Substitutions in a nanobody against an Activator of Hsp90 ATPase homologue domain protein

The target is the Activator of Hsp90 ATPase homologue 1/2-like C-terminal domain-containing protein from Proteiniclasticum.

Target sequence: MNKDAIKICVKLPAVTKTVYETMLDPTKICFWRVPKDMECTLHEFQPFVGGWIRISLTYLDDTQVGKTGEHTDTYHGRFMELKPYEKIVEELQFESAEESLKNRMTLTFLLEEIKEGTKLTVIHEGLPESISMKDNEQGWLEALEQLRKILLLKEETIL

Starting nanobody, numbered sequentially: QVQLVETGGGLVQAGGSLRLSCAASGNVNSNMPFGWYRQAPGKQRELVAAIASSGRTVYADSVQGRFTISRDNAKNAVYLQMNSLTPEDTAVYFCNALELSRLRRYKLLEYWGQGTQVTVSS

Folding the sequences together gives this model.
Amino acid sequence: MNKDAIKICVKLPAVTKTVYETMLDPTKICFWRVPKDMECTLHEFQPFVGGWIRISLTYLDDTQVGKTGEHTDTYHGRFMELKPYEKIVEELQFESAEESLKNRMTLTFLLEEIKEGTKLTVIHEGLPESISMKDNEQGWLEALEQLRKILLLKEETIL
Amino acid sequence: QVQLVETGGGLVQAGGSLRLSCAASGNVNSNMPFGWYRQAPGKQRELVAAIASSGRTVYADSVQGRFTISRDNAKNAVYLQMNSLTPEDTAVYFCNALELSRLRRYKLLEYWGQGTQVTVSS
Repeated sequence: MNKDAIKICVKLPAVTKTVYETMLDPTKICFWRVPKDMECTLHEFQPFVGGWIRISLTYLDDTQVGKTGEHTDTYHGRFMELKPYEKIVEELQFESAEESLKNRMTLTFLLEEIKEGTKLTVIHEGLPESISMKDNEQGWLEALEQLRKILLLKEETIL
Repeated sequence: QVQLVETGGGLVQAGGSLRLSCAASGNVNSNMPFGWYRQAPGKQRELVAAIASSGRTVYADSVQGRFTISRDNAKNAVYLQMNSLTPEDTAVYFCNALELSRLRRYKLLEYWGQGTQVTVSS
């Protein structure tokens, strides 16, 4: 088993209920759960235990790119645990022709009430060995920064 | 369409105080959240403080209790009061404002100032 896991903690400017509901809101997923240089397409997002998740992340091509043109990373899975305002667990798998990319991953979000709002911990386990842990961690840091910004905006704009 | 200009940076002794100002111009509205970020040489840019239009604030752990962000909507200005400065606070400080994109892509628009240098000597 790949024992290395990514673990990231951030502070978010909202109470745990608001953070939880925002993270599980299908209309918000593509605003935040996407790395900086990618575009998000939401295929399925059924936020109940056993519900389906299917998301495509497409690289933005500012030069016609990279030798291949464009590349899309699609993953799917299910919600395994939903503990209101406290915990979200997803089991995910990349859709790839490469068998080495088909490991089942576990993604855990832990929400803890703090004076400033919420401490969110993201634990991402089971990454395929061919995926750079540093690049995946950077992608999560970018996504969580977007989540913070959405939460800052929430009181003046309708998303 | 929003321009941000930081002022107030400089050299200060450890234990001292400094106040940064950010003047916003262009299509500014009172609903925009603002923030201060900083970047030390060789490090990634990090959030220092942010303020929503509601007045709710967020601070990095390293500055909690020492720094205060505030805004003056009449002047389109955002401030960062920095007290009890240490050499670890030395960085270029950037003002930031956020706006939700009206485009069909799910993107936040970010506006950044050019930054102001803060240097804390021991």

All structures and binding outcomes here are computed, and none has been measured.

Trial 1 introduces V58D+L98V+L100Y+Y106G into CDR2 and CDR3 of the starting nanobody, for which no reliable contacts can be assigned. The set is predicted to stabilize the complex greatly and becomes the running best. Binder Asp58 rests against target Pro13 and forms a salt bridge with Arg148. In CDR3, Val98 meets target Lys149, Tyr100 lies against target Lys28, Phe31 and Leu153, and Gly106 grazes target Cys30 and Phe31. Charge pairing and aromatic packing plausibly both help, but no single substitution can be credited.

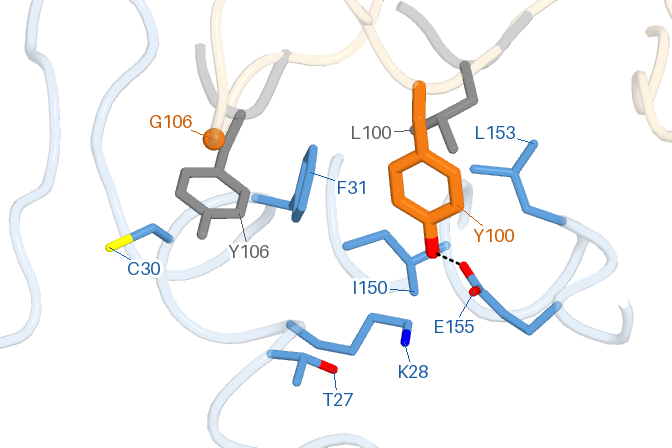
L100Y and Y106G near target Lys28, Cys30, Phe31 and Leu153, with old side chains gray, new ones orange and target residues blue. The close-ups each come from a single predicted structure, whose polar contacts are dashed; the text follows the consensus of the predictions, so the two can differ.

Trial 2 makes K107Y in CDR3, where lysine donates a hydrogen bond to the backbone of target Met38. This is predicted to destabilize the complex, so lysine stays. The tyrosine only brushes target Phe31, probably too little to repay the lost bond.

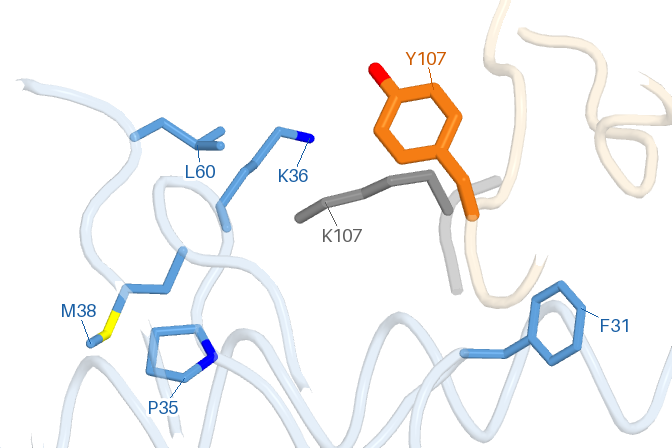
K107Y with target Phe31, Pro35 and Met38.

Trial 3 combines N31K+Y100P+K107S+E110D. Asn31 in CDR1 lightly touches target Leu153 and Glu156, while Glu110 in CDR3 forms a salt bridge with target Lys149. Binder Tyr100 and Lys107 make the contacts described above. A large destabilization is predicted, and the set is dropped. No dependable binding mode remains, perhaps because aromatic packing and polar contacts are disturbed together.

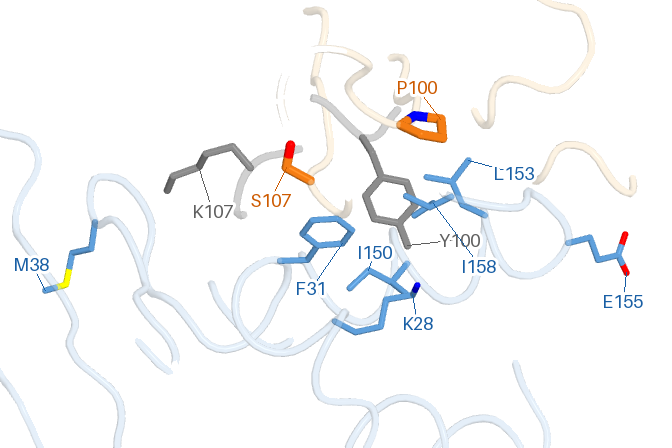
Y100P and K107S with target Lys28, Phe31, Met38 and Leu153.

Trial 4 tests Y100P alone, removing the ring that lies against target Lys28, Phe31 and Leu153. It is predicted to destabilize the complex severely, again leaving the nanobody's placement uncertain, and is not kept. This substitution could therefore suffice to explain trial 3. Proline has little reach and restricts the backbone, and either property may matter.

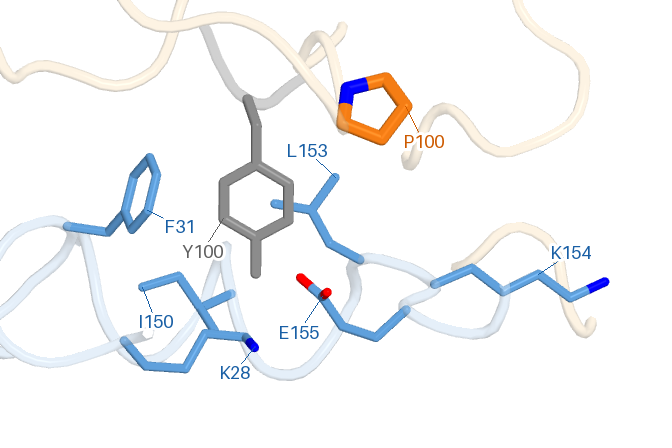
Y100P, overlaid on the earlier pose, with target Lys28, Phe31 and Leu153.

Trial 5 applies R56P+Y59R+L108F+E110R. In CDR2, Arg56 hydrogen-bonds to the backbone of target Pro13 and Leu151, and the Tyr59 backbone bonds to target Lys11. In CDR3, Leu108 nestles among target Phe31, Gln146, Lys149 and Ile150, and Glu110 pairs with Lys149. The modelled complex is far less stable, and the running best stands.

The nanobody now docks differently. Its Pro56 meets target Trp52, Arg54 and His76, its Phe108 meets target Phe48, and its Arg110 bonds to the backbone of target Val49, while its Arg59 finds no lasting partner. Losing the arginine's hydrogen bonds and placing a positive charge beside target Lys149 could both disfavor the original site.

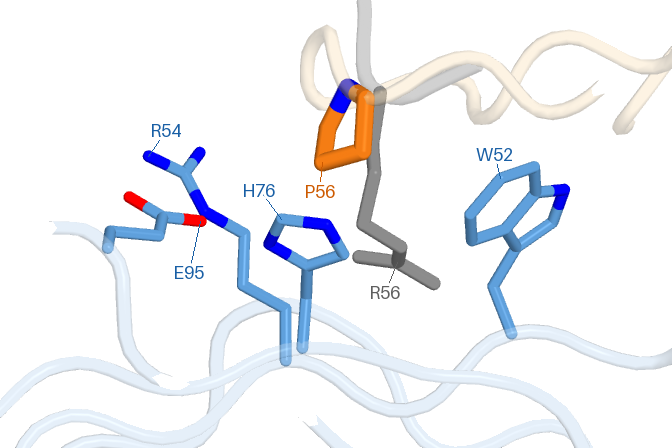
R56P, with the old binder overlaid on the new pose, near target Trp52, Arg54 and His76.

Trial 6, Y100W, enlarges the CDR3 ring that contacts target Lys28, Phe31 and Leu153. The prediction is a destabilized complex, though less so than with proline, and tyrosine is retained. Tryptophan keeps target Phe31 and Leu153 and reaches Ile150 and Ile158, but leaves Lys28. Binder Asn31 settles against target Glu156, while binder Leu108 loses target Gln146. The larger ring seems to suit the hydrophobic surface at the cost of shifting its neighbors.

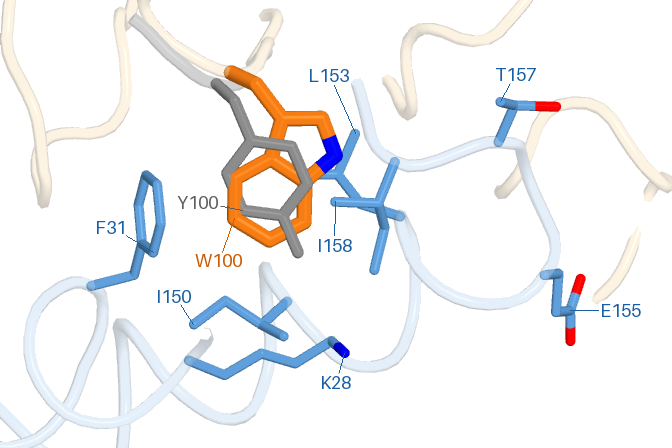
Y100W with target Lys28, Phe31, Ile150, Leu153 and Ile158.

Trial 7 brings together N31R+A52M+R56V+V98N. Binder Asn31 skims target Leu153 and Glu156, Ala52 in CDR2 sits against target Leu152, Arg56 bonds to the target backbone, and Val98 touches target Lys149. Together these substitutions are predicted to destabilize the complex heavily, and they are discarded. No reliable pose emerges. Methionine may crowd a space suited to alanine, and valine cannot replace the arginine's hydrogen bonds, but the individual effects are unresolved.

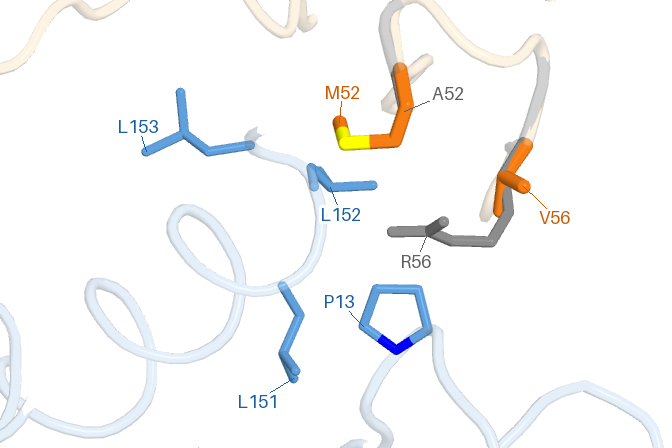
A52M and R56V, overlaid on the earlier pose, with target Pro13, Leu151 and Leu152.

Trial 8, Y100L, puts an aliphatic side chain in place of the ring beside target Lys28, Phe31 and Leu153. Predicted stability falls sharply, so the running best is unchanged. Leucine still touches target Phe31 and Leu153 but not Lys28, and binder Leu108 loses target Ile150. Hydrophobicity alone appears insufficient without the length and flat face of tyrosine.

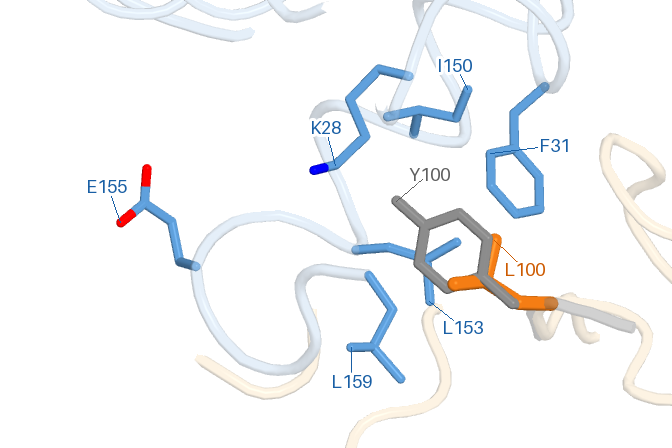
Y100L with target Lys28, Phe31, Ile150 and Leu153.

Trial 9 makes L108E at the CDR3 leucine lodged among target Phe31, Gln146, Lys149 and Ile150. The substitution is predicted to destabilize the complex strongly and is rejected. The model finds no convincing arrangement for the pair. Although target Lys149 offers a positive charge, burying a carboxylate beside Phe31 and Ile150 probably costs more than pairing could return.

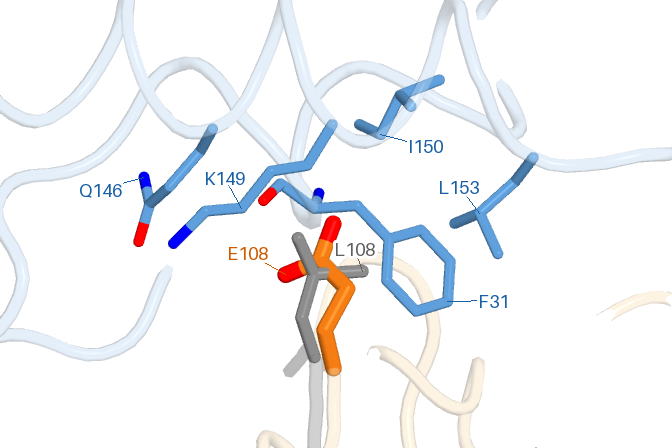
L108E, overlaid on the earlier pose, with target Phe31, Gln146, Lys149 and Ile150.

Trial 10 alters CDR3 with Y100P+G106Y+K107S+E110D. Beforehand, binder Tyr100 covers target Lys28, Phe31 and Leu153, and Gly106 grazes target Cys30 and Phe31. Binder Lys107 and Glu110 engage target Met38 and Lys149, respectively. Destabilization is predicted, milder than for Y100P alone, and the set is not adopted.

Binder Pro100 retains only target Leu153, Tyr106 lies against target Cys30 and Phe31, Ser107 skims Phe31, and Asp110 preserves the salt bridge. Binder Arg56 trades its backbone bond to target Leu151 for one to Glu116 and leans on Pro13. Binder Arg104 loses a salt bridge with target Glu39, and binder Leu108 loses target Gln146. Tyr106 may partly replace the missing aromatic cover on target Phe31, although this trial does not isolate it.

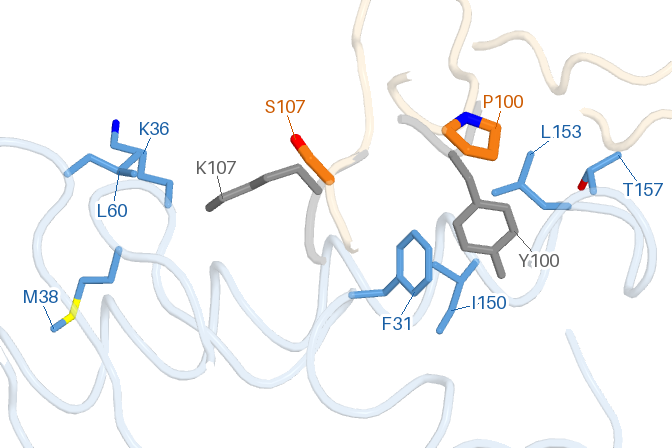
Y100P and K107S with target Phe31, Met38 and Leu153.

Trial 11 offers Y100H at the site bordered by target Lys28, Phe31 and Leu153. Histidine is predicted to destabilize the complex substantially, and tyrosine remains. With no trustworthy pose to inspect, a likely explanation is that this ring is too small and polar for the surface.

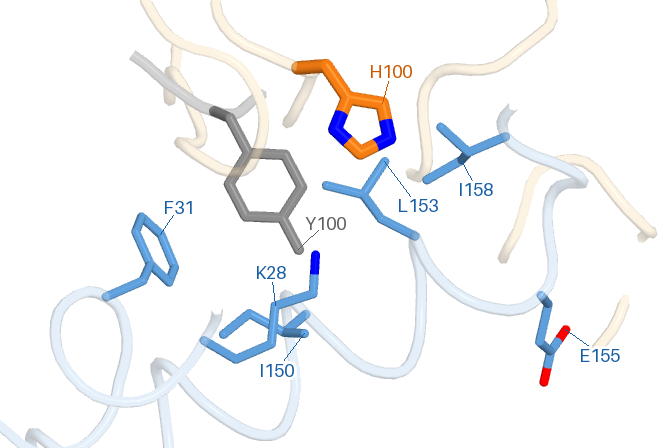
Y100H with target Lys28, Phe31 and Leu153.

Trial 12, Y100D, exchanges the same tyrosine, next to target Lys28, Phe31 and Leu153, for an acid. A much less stable complex is predicted, and the variant is set aside. Aspartate hardly reaches target Leu153. Binder Tyr37 and Val98 gain contacts with target Glu145 and Leu153, respectively, but binder Ala52, Arg104 and Leu108 lose theirs with target Leu152, Glu39 and Gln146. A short, charged group apparently cannot hold the loop against this hydrophobic patch.

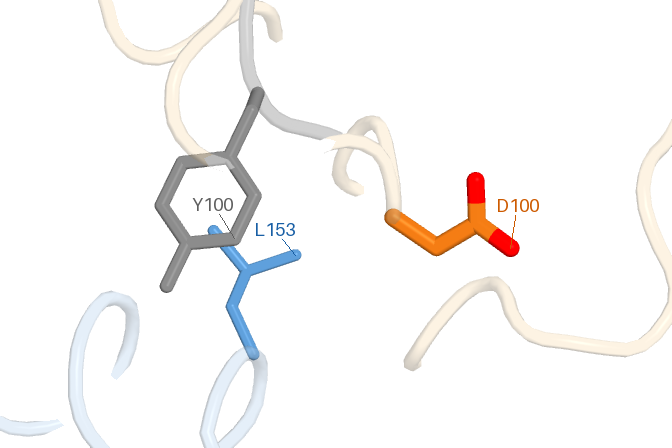
Y100D, with the old binder overlaid on the new pose, beside target Leu153.

Trial 13 uses Y100N to place a neutral amide where the ring meets target Lys28, Phe31 and Leu153. It too is predicted to destabilize the complex greatly and is not carried forward. No clear docking survives, suggesting that aspartate's charge was not the only problem and that small polar residues supply too little nonpolar surface.

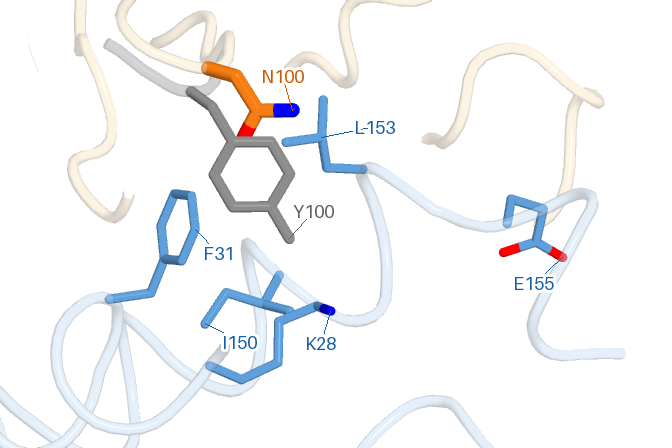
Y100N with target Lys28, Phe31 and Leu153.

Trial 14 makes P33L in CDR1, where proline rests on target Leu152 and Leu153. This is predicted to stabilize the complex, and the variant becomes the running best. Leucine keeps both neighbors and extends to target Lys149. Its longer side chain probably fills more space against the helix, including the lysine's hydrocarbon stem.

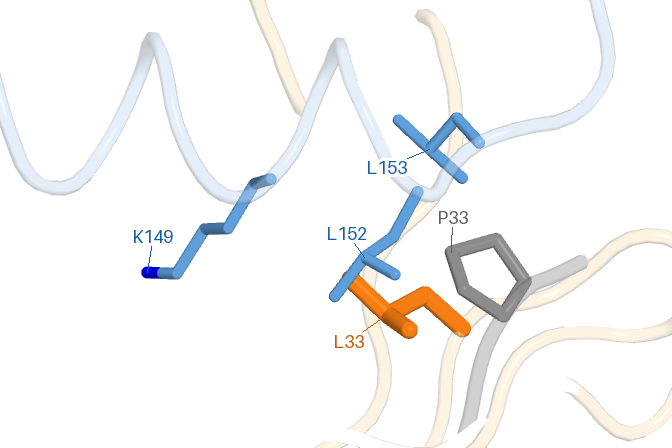
P33L with target Lys149, Leu152 and Leu153.

Trial 15 introduces R105P at a CDR3 arginine with no persistent target contact. Predicted stability is essentially unchanged, and arginine is kept. Proline makes no lasting contact either, so the position appears peripheral and the loop seems to tolerate the constraint.

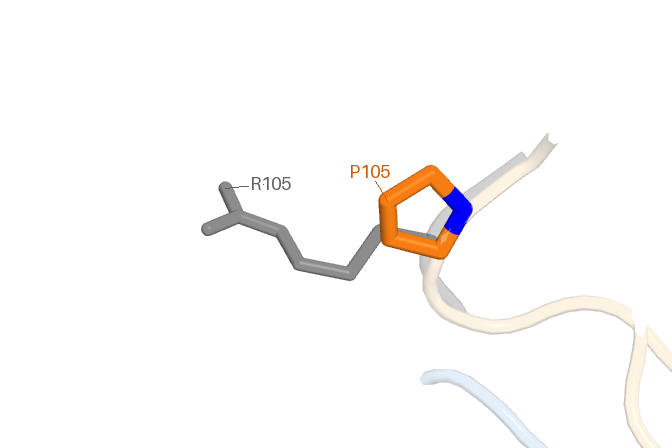
R105P, with no target residue near enough to be drawn.

The overall best is the trial 14 design, carrying P33L+V58D+L98V+L100Y+Y106G. It is predicted to form a far more stable complex than the starting nanobody, with a well-defined interface.

Final sequence: QVQLVETGGGLVQAGGSLRLSCAASGNVNSNMLFGWYRQAPGKQRELVAAIASSGRTDYADSVQGRFTISRDNAKNAVYLQMNSLTPEDTAVYFCNAVEYSRLRRGKLLEYWGQGTQVTVSS

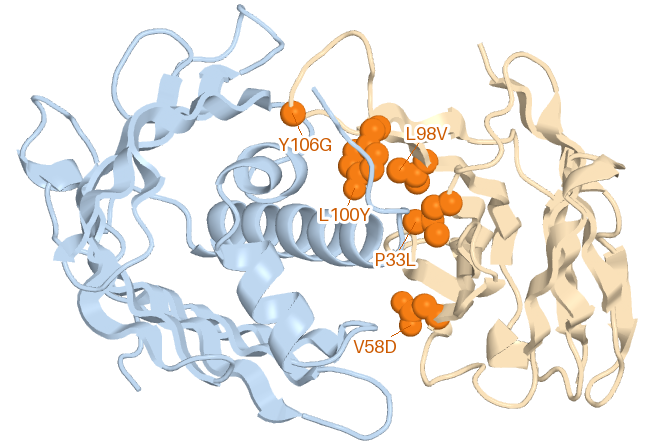
The final complex, with the target pale blue, the binder pale orange and side chains that differ from the start as orange spheres.

The predictions favor hydrophobic coverage of target Phe31 and the stretch from Lys149 to Leu153. Binder position 100 prefers tyrosine, which in the final model touches target Phe31, Leu153 and Ile158. Tryptophan is the least costly single replacement tried, yet still falls short. Leucine suits binder positions 33 and 108. Binder Ala52 and Val98 add compact packing, though neither is tested alone.

Around this core, the predictions favor complementary polar groups. Binder Asp58, Asp61 and Glu110 pair with target Arg148, Lys11 and Lys149, respectively, while binder Arg56 and Lys107 bond to the target backbone. Binder Asn31 bonds to target Glu156. From the framework, Tyr37 bonds to target Glu145 and Arg148, Gln44 bonds to target Gln138, and Leu47 rests on target Arg148. Of these positions, only 107 is varied in isolation.

The predictions argue against proline, leucine or smaller polar residues at binder position 100, glutamate at 108 and tyrosine at 107. Reversing the charge at 110 or removing Arg56 also looks risky, though that evidence comes only from combined substitutions.